# Reading the interface between a minibinder and a DUF2524 protein

The target, a DUF2524 domain-containing protein or one domain of it: MGGQLLVELNDLRIAEKELTQLLARLQADEQEARALYSRLNDWKGQSADHTRQQIEEFFAGLSRRIQSIEQQKKSLLQYIEFMIQTDQER

The starting 65-residue minibinder: SLADFFSEETRREVLSLAKLAEKIAENAAKIMDDDPDNNETIAELVKVLRRAARNRKDIVEALSQ

Predicted structure:
């Protein structure tokens, strides 16, 4: 593997690890928020109804967006592995 | 760079979710004392949502590098 390519691949691996840690924190935040939301009892009123609708929108958007980022991250990991394997076969 | 593997649409949508989480936390904080049975749980949810918003901003920054 050329020196510049190796440095670029190592930088991508570091960035991918950081992204993975950030995504894990997002999922933990979501799980904690969902648990707290499920413990709310008879949270009523026009202002509460509006806020609850916003929370539902947040959860729906979050699940879809995490899946999209995970797919893009999987493509990045496959690229990194392919480039490493190609270099090792040289 | 990560920017080459992640779309601008993805970054904007994650940032939009961060802004939504901040707005929810703001709204919930204003009304949590109106419901004394739930106000402690709502206060905890506000803290988690504010943390979630910060974490999403960190992800947007990471995706731009």

The site is long and mostly helical. Target L19, L76 and Y79 meet the binder's ends, target D29 and F58 meet its two helices, and a target loop carrying L40 and W43 meets the turn between them.

All structures here are predicted, and every binding outcome is computed from them, not measured. Each step mutates the parent, meaning the best design so far.

## The N-terminal loop and the helical faces

Step 1, L2M/L20F, is predicted to make the binder bind better. Binder L2 rests against target A15, while the longer, flexible methionine also reaches target L12, L19 and L76. Binder F20, in helix 1, keeps the leucine's partners, target Q54, E57 and F58. Broader nonpolar packing may explain the gain, though neither mutation is isolated. Both carry forward.

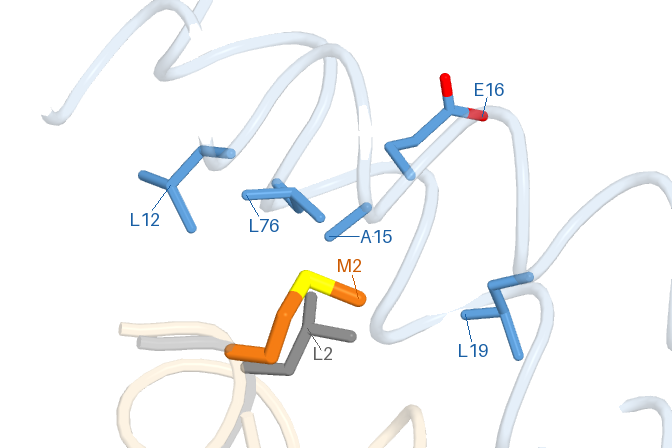
L2M, with the old side chain gray, the new one orange, and target L12, A15, E16, L19 and L76 blue. Only one of the repeated predictions is pictured each time, with dashes for its possible hydrogen bonds; the text counts only contacts that most of the models share.

I read step 2, T10L/T41I, as a large predicted loss for binding. In helix 1, leucine keeps the contact with target I69 but cannot make threonine's hydrogen bond to target Q72. In helix 2, isoleucine adds target R39 to the existing partners L36 and L40. Either mutation could be responsible.

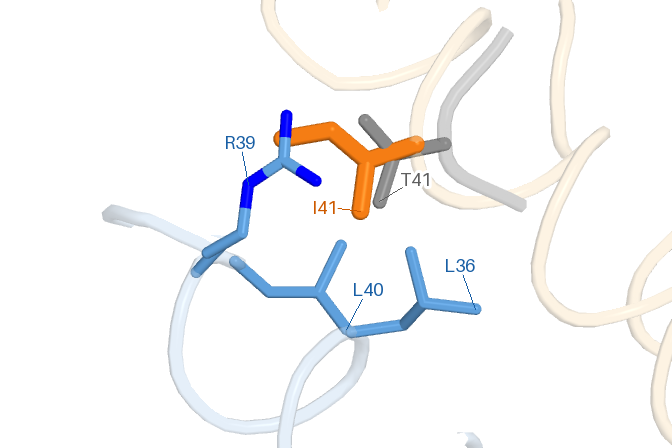
T41I beside target L36, R39 and L40.

For step 3, T10D/A52S, the computed call is no real difference. Binder D10 leaves target I69 but preserves the hydrogen bond to Q72, suggesting that the polar contact matters more. Binder S52 sits against target D29 as alanine does. The parent stays.

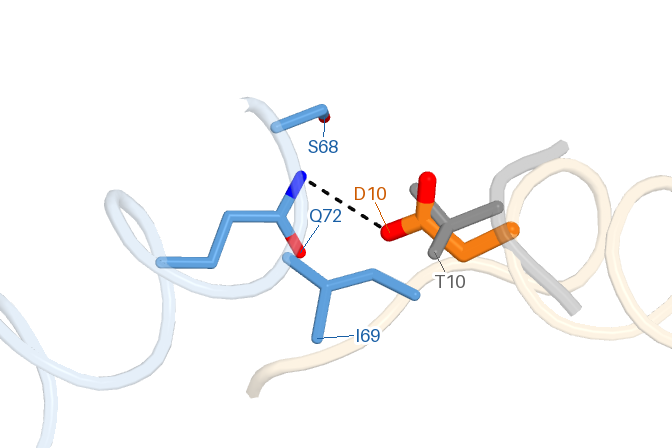
T10D beside target S68, I69 and Q72.

For predicted binding, step 4, I42L/V48D, is strongly detrimental. In the parent's helix 2, I42 touches target L40 and W43, and V48 lies against target D29, E32, A33 and L36. The variant cannot be placed reliably, but an aspartate beside two target acids would plausibly be repelled.

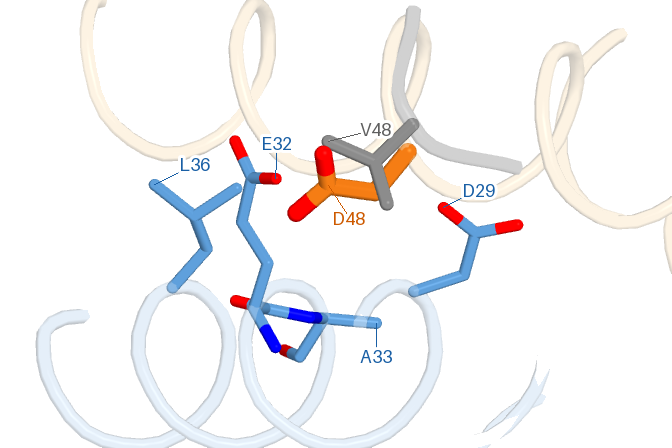
V48D laid onto the parent's pose, with target D29, E32, A33 and L36.

Step 5, I31Y/R51V, is predicted to make binding far worse. Binder I31, late in helix 1, nestles against target W43, S47 and A48, of which tyrosine keeps only S47. Valine gives up binder R51's salt bridges to target D29 and E32. Both losses may contribute.

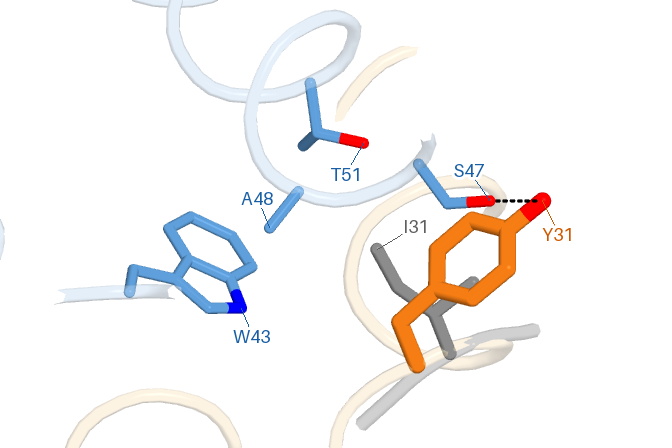
I31Y beside target W43, S47, A48 and T51.

## The binder's ends and the target's loop

As I see it, step 6, M2A/L63V, is a large loss in modelled binding. Alanine only grazes target L12, abandoning methionine's wider patch, and near the C-terminus valine trades target L19 for a glancing contact with E18. Both replacements appear too short for this nonpolar surface.

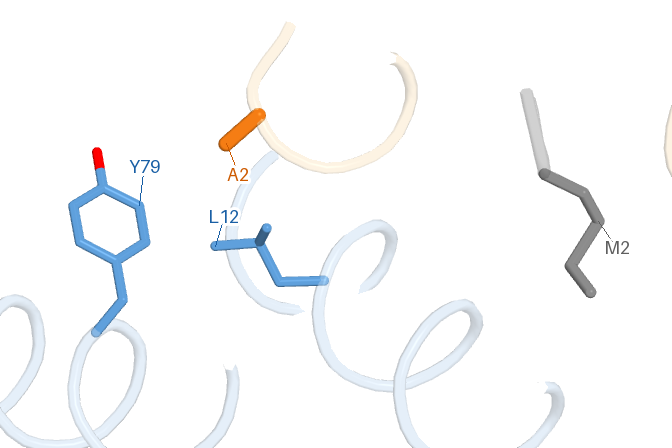
M2A with target L12 and Y79, the old binder laid onto the new pose.

The prediction for step 7, T41E, is far worse. Binder T41 sits snugly against target L36 and L40, whereas glutamate merely brushes target R39 and L40. This mutation acts alone, and a charged group probably suits the leucine surface poorly, even with an arginine nearby.

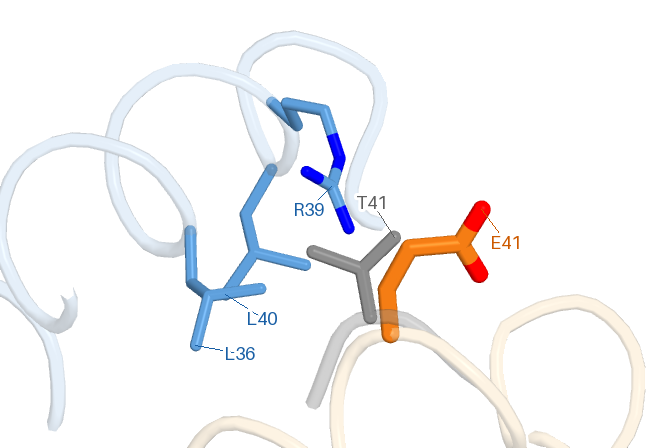
T41E beside target L36, R39 and L40.

For binding, step 8, F5I/Q65A, is expected to be strongly detrimental. Binder F5 lays its ring against target L76 and Y79, while the terminal Q65 only skims target A15 and E18. Neither replacement holds a steady contact, and the missing ring seems the likelier cause.

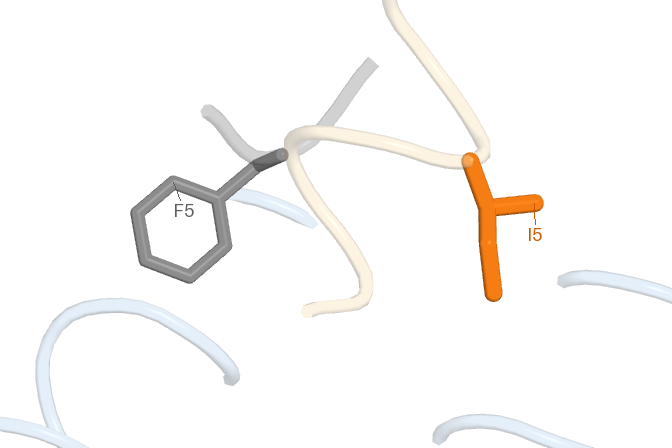
F5I, the old binder laid onto the new pose, with no target residue close enough to draw.

Step 9, S7N/N38M, makes modelled binding worse. Binder position 7 keeps its backbone hydrogen bond to target Q72. In the turn, methionine keeps target L40 and adds D42, but loses asparagine's hydrogen bond to the target N41 backbone. Binder D35 also leaves target W43. The contacts do not single out a cause.

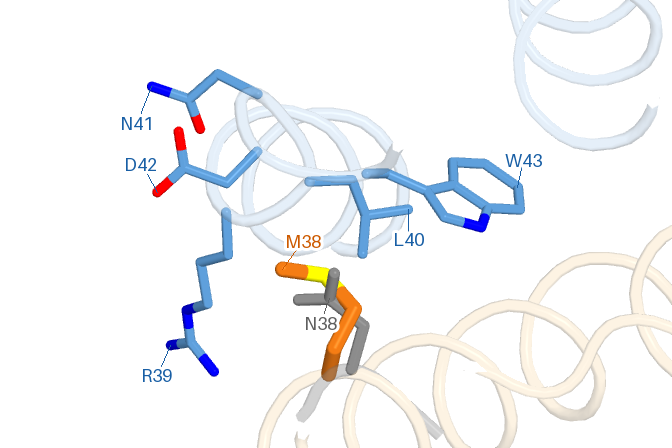
N38M beside target L40, N41, D42 and W43.

I take step 10, F5M/I42W, to be a large predicted loss. Tryptophan keeps target L40 and W43 and adds I55, but binder M5 finds no lasting partner. This again suggests a role for the ring at binder position 5, although tryptophan's bulk may also cost something.

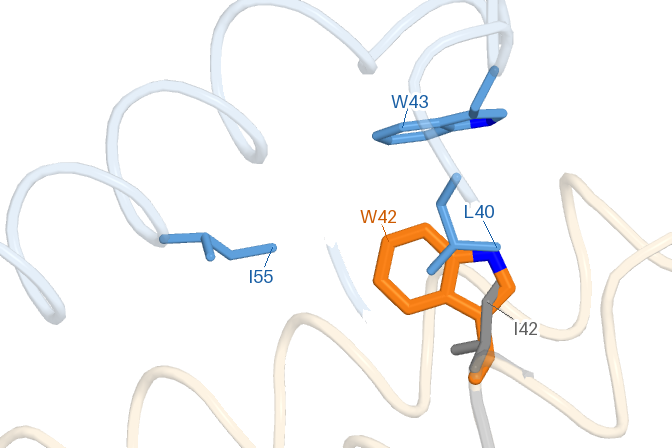
I42W beside target L40, W43 and I55.

## Contacts along helix 1

For step 11, T10L, the computed call is far worse. Leucine touches target L19 and I69, but the hydrogen bond to target Q72 disappears, and binder M2 and F5 lose some packing. T10L alone could therefore account for step 2, leaving the effect of T41I unknown.

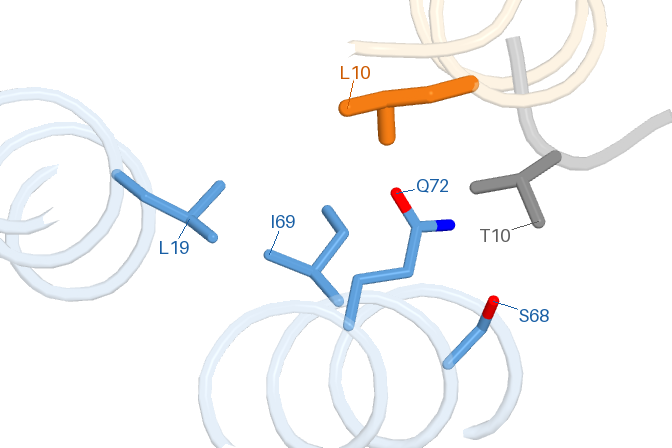
T10L beside target L19, S68, I69 and Q72.

For modelled binding, step 12, A21L/I59M, is strongly detrimental. In the parent, A21 meets target F58, and I59, in helix 2, meets target L22 and L26. No dependable arrangement emerges for the variant, so crowding at the alanine's position is only a possibility.

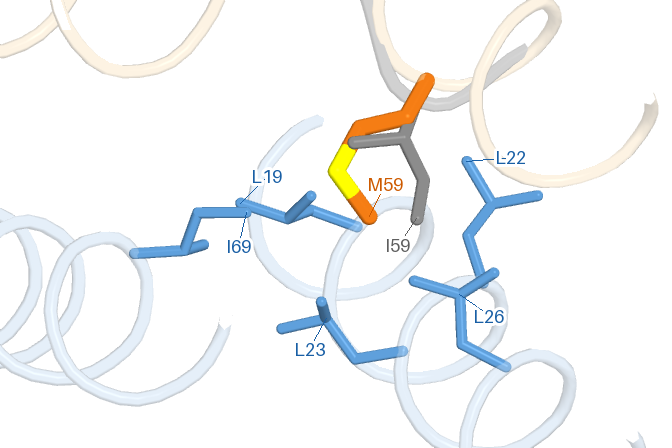
I59M laid onto the parent's pose, with target L19, L22, L23, L26 and I69.

Step 13, I31F, is predicted to make the binder bind worse. Like tyrosine, phenylalanine keeps target S47 and loses W43 and A48. With the mutation isolated, this spot appears to suit a branched aliphatic side chain better than a ring.

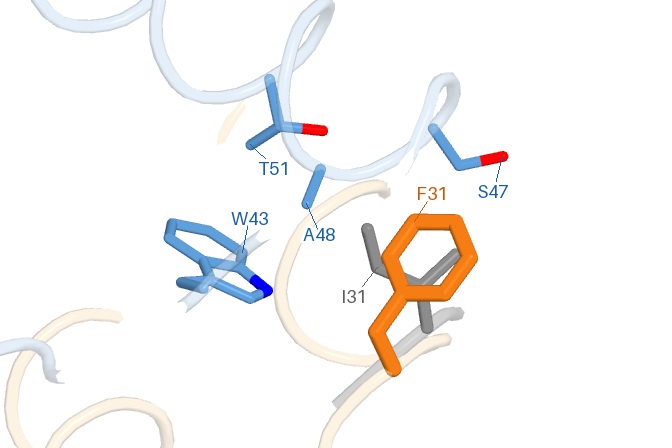
I31F beside target W43, S47, A48 and T51.

To my eye, step 14, A21M/N38E, is a large computed loss. Binder M21 still touches target F58. Binder E38 loses the hydrogen bond to target N41 and brings a negative charge close to target D42. Repulsion is plausible, as is a penalty for enlarging binder A21.

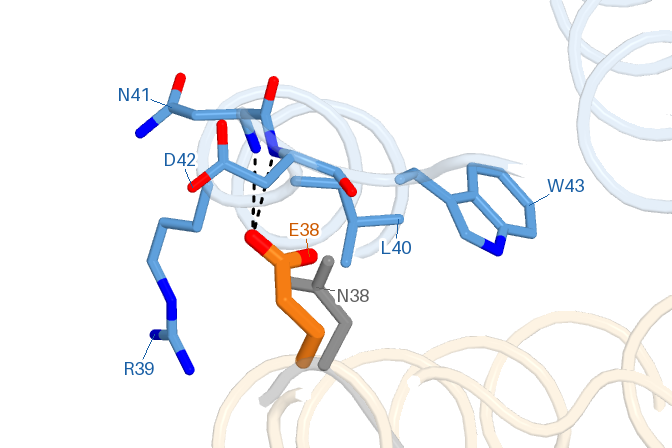
N38E beside target L40, N41, D42 and W43.

## Helix 2 and the binder's loops

For step 15, N55H/A62L, the predicted call is better. Histidine preserves the hydrogen bond to target D29 and adds packing against target R25. Binder A62 hardly reaches target L22, whereas leucine settles against target A15, E18 and L19. Covering more surface probably helps, though the credit cannot be divided. Both mutations join the parent.

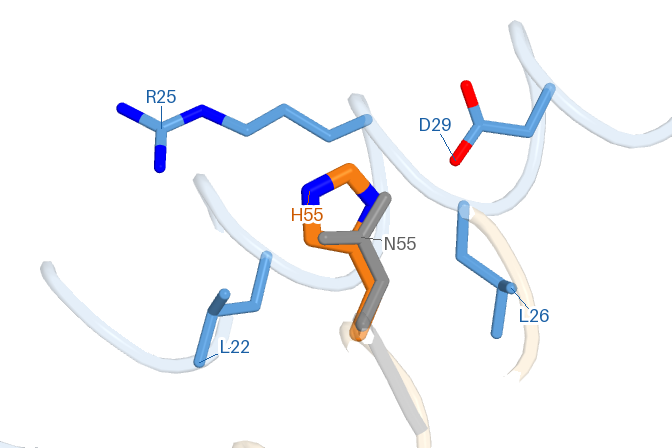
N55H beside target L22, R25, L26 and D29.

For predicted binding, step 16, R56M, is beneficial. Binder R56 touches target L26 and forms a salt bridge with target E30. Methionine gives up that bridge but contacts both target L26 and F58, suggesting that a nonpolar side chain fits better between them. R56M carries forward.

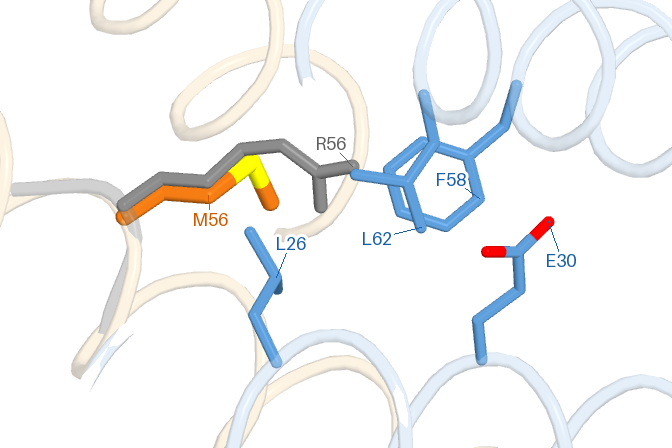
R56M beside target L26, E30, F58 and L62.

Step 17, N38A/E44L, leaves predicted binding about the same. Binder L44 rests on target L36 as glutamate does. Binder A38 only grazes target L40 and loses the hydrogen bond to N41, and binder D35 leaves target W43. Those contacts thus seem dispensable here, so steps 9 and 14 may instead reflect bulk, charge or the accompanying mutations. The parent stays.

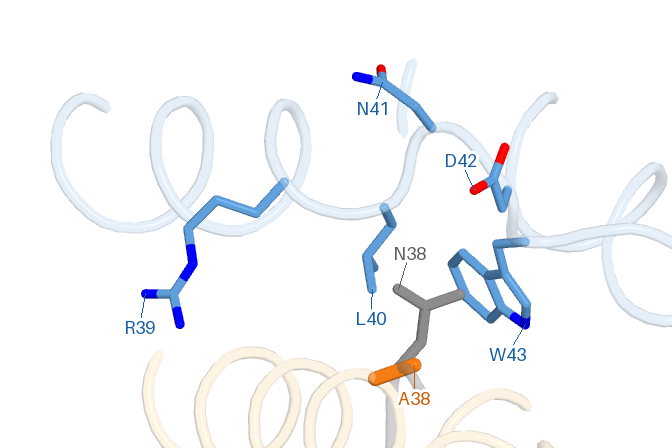
N38A beside target L40, N41, D42 and W43.

I see step 18, F5Y/L45I, as a non-event for modelled binding. Tyrosine keeps a ring against target L76 and Y79 while exchanging target S75 for L12. Isoleucine keeps target L36 and exchanges target A33 for L40. Similar chemistry seems to be tolerated, but neither mutation is kept.

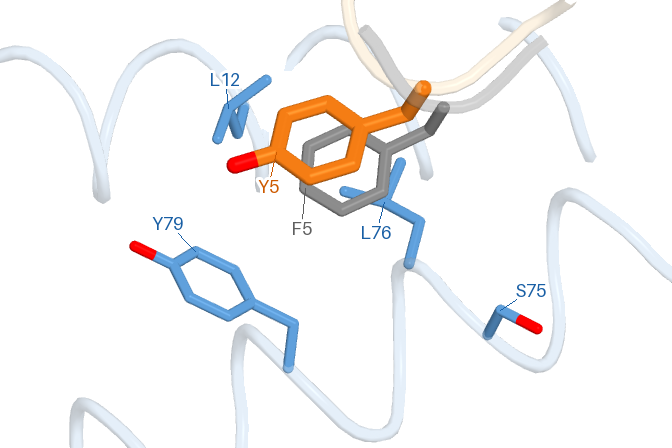
F5Y beside target L12, S75, L76 and Y79.

## The whole interface

The best design carries L2M/L20F/N55H/R56M/A62L. It is predicted to bind far better than the start, with a confidently modelled interface.

Its sequence: SMADFFSEETRREVLSLAKFAEKIAENAAKIMDDDPDNNETIAELVKVLRRAARHMKDIVELLSQ

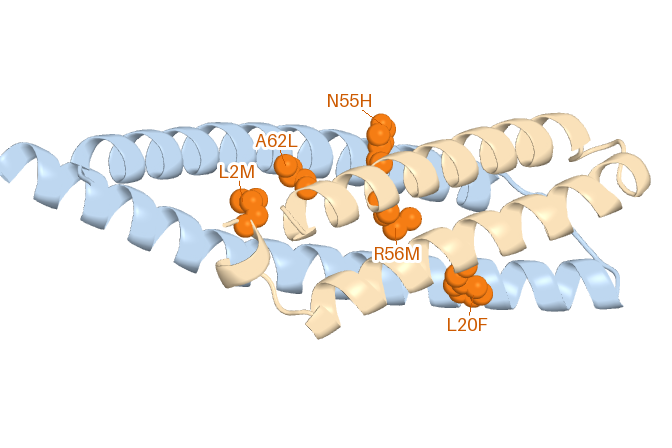
The final complex, with the target pale blue, the binder pale orange and side chains that differ from the start as orange spheres.

The predictions favor broad nonpolar coverage where the binder's ends meet the target: methionine at binder position 2, leucines at 62 and 63, and an aromatic ring at 5 against target L76 and Y79. Centrally, they favor binder M56 against target L26 and F58, with binder F20 and a small A21 also facing F58. Of these preferences, only M56 rests on an isolated mutation.

They also favor a hydrogen-bonding side chain at binder position 10 for target Q72, and compact binder I31 and T41 beside the target's loop. The best design answers the acidic patch at target D29 and E32 with binder R51 and H55. The predictions argue against leucine at binder position 10, a ring at 31 and glutamate at 41. Less certainly, because the mutations come in pairs, they disfavor trimming the nonpolar side chains at the binder's ends, enlarging binder A21, or placing acids at binder positions 38 and 48, close to the target's own.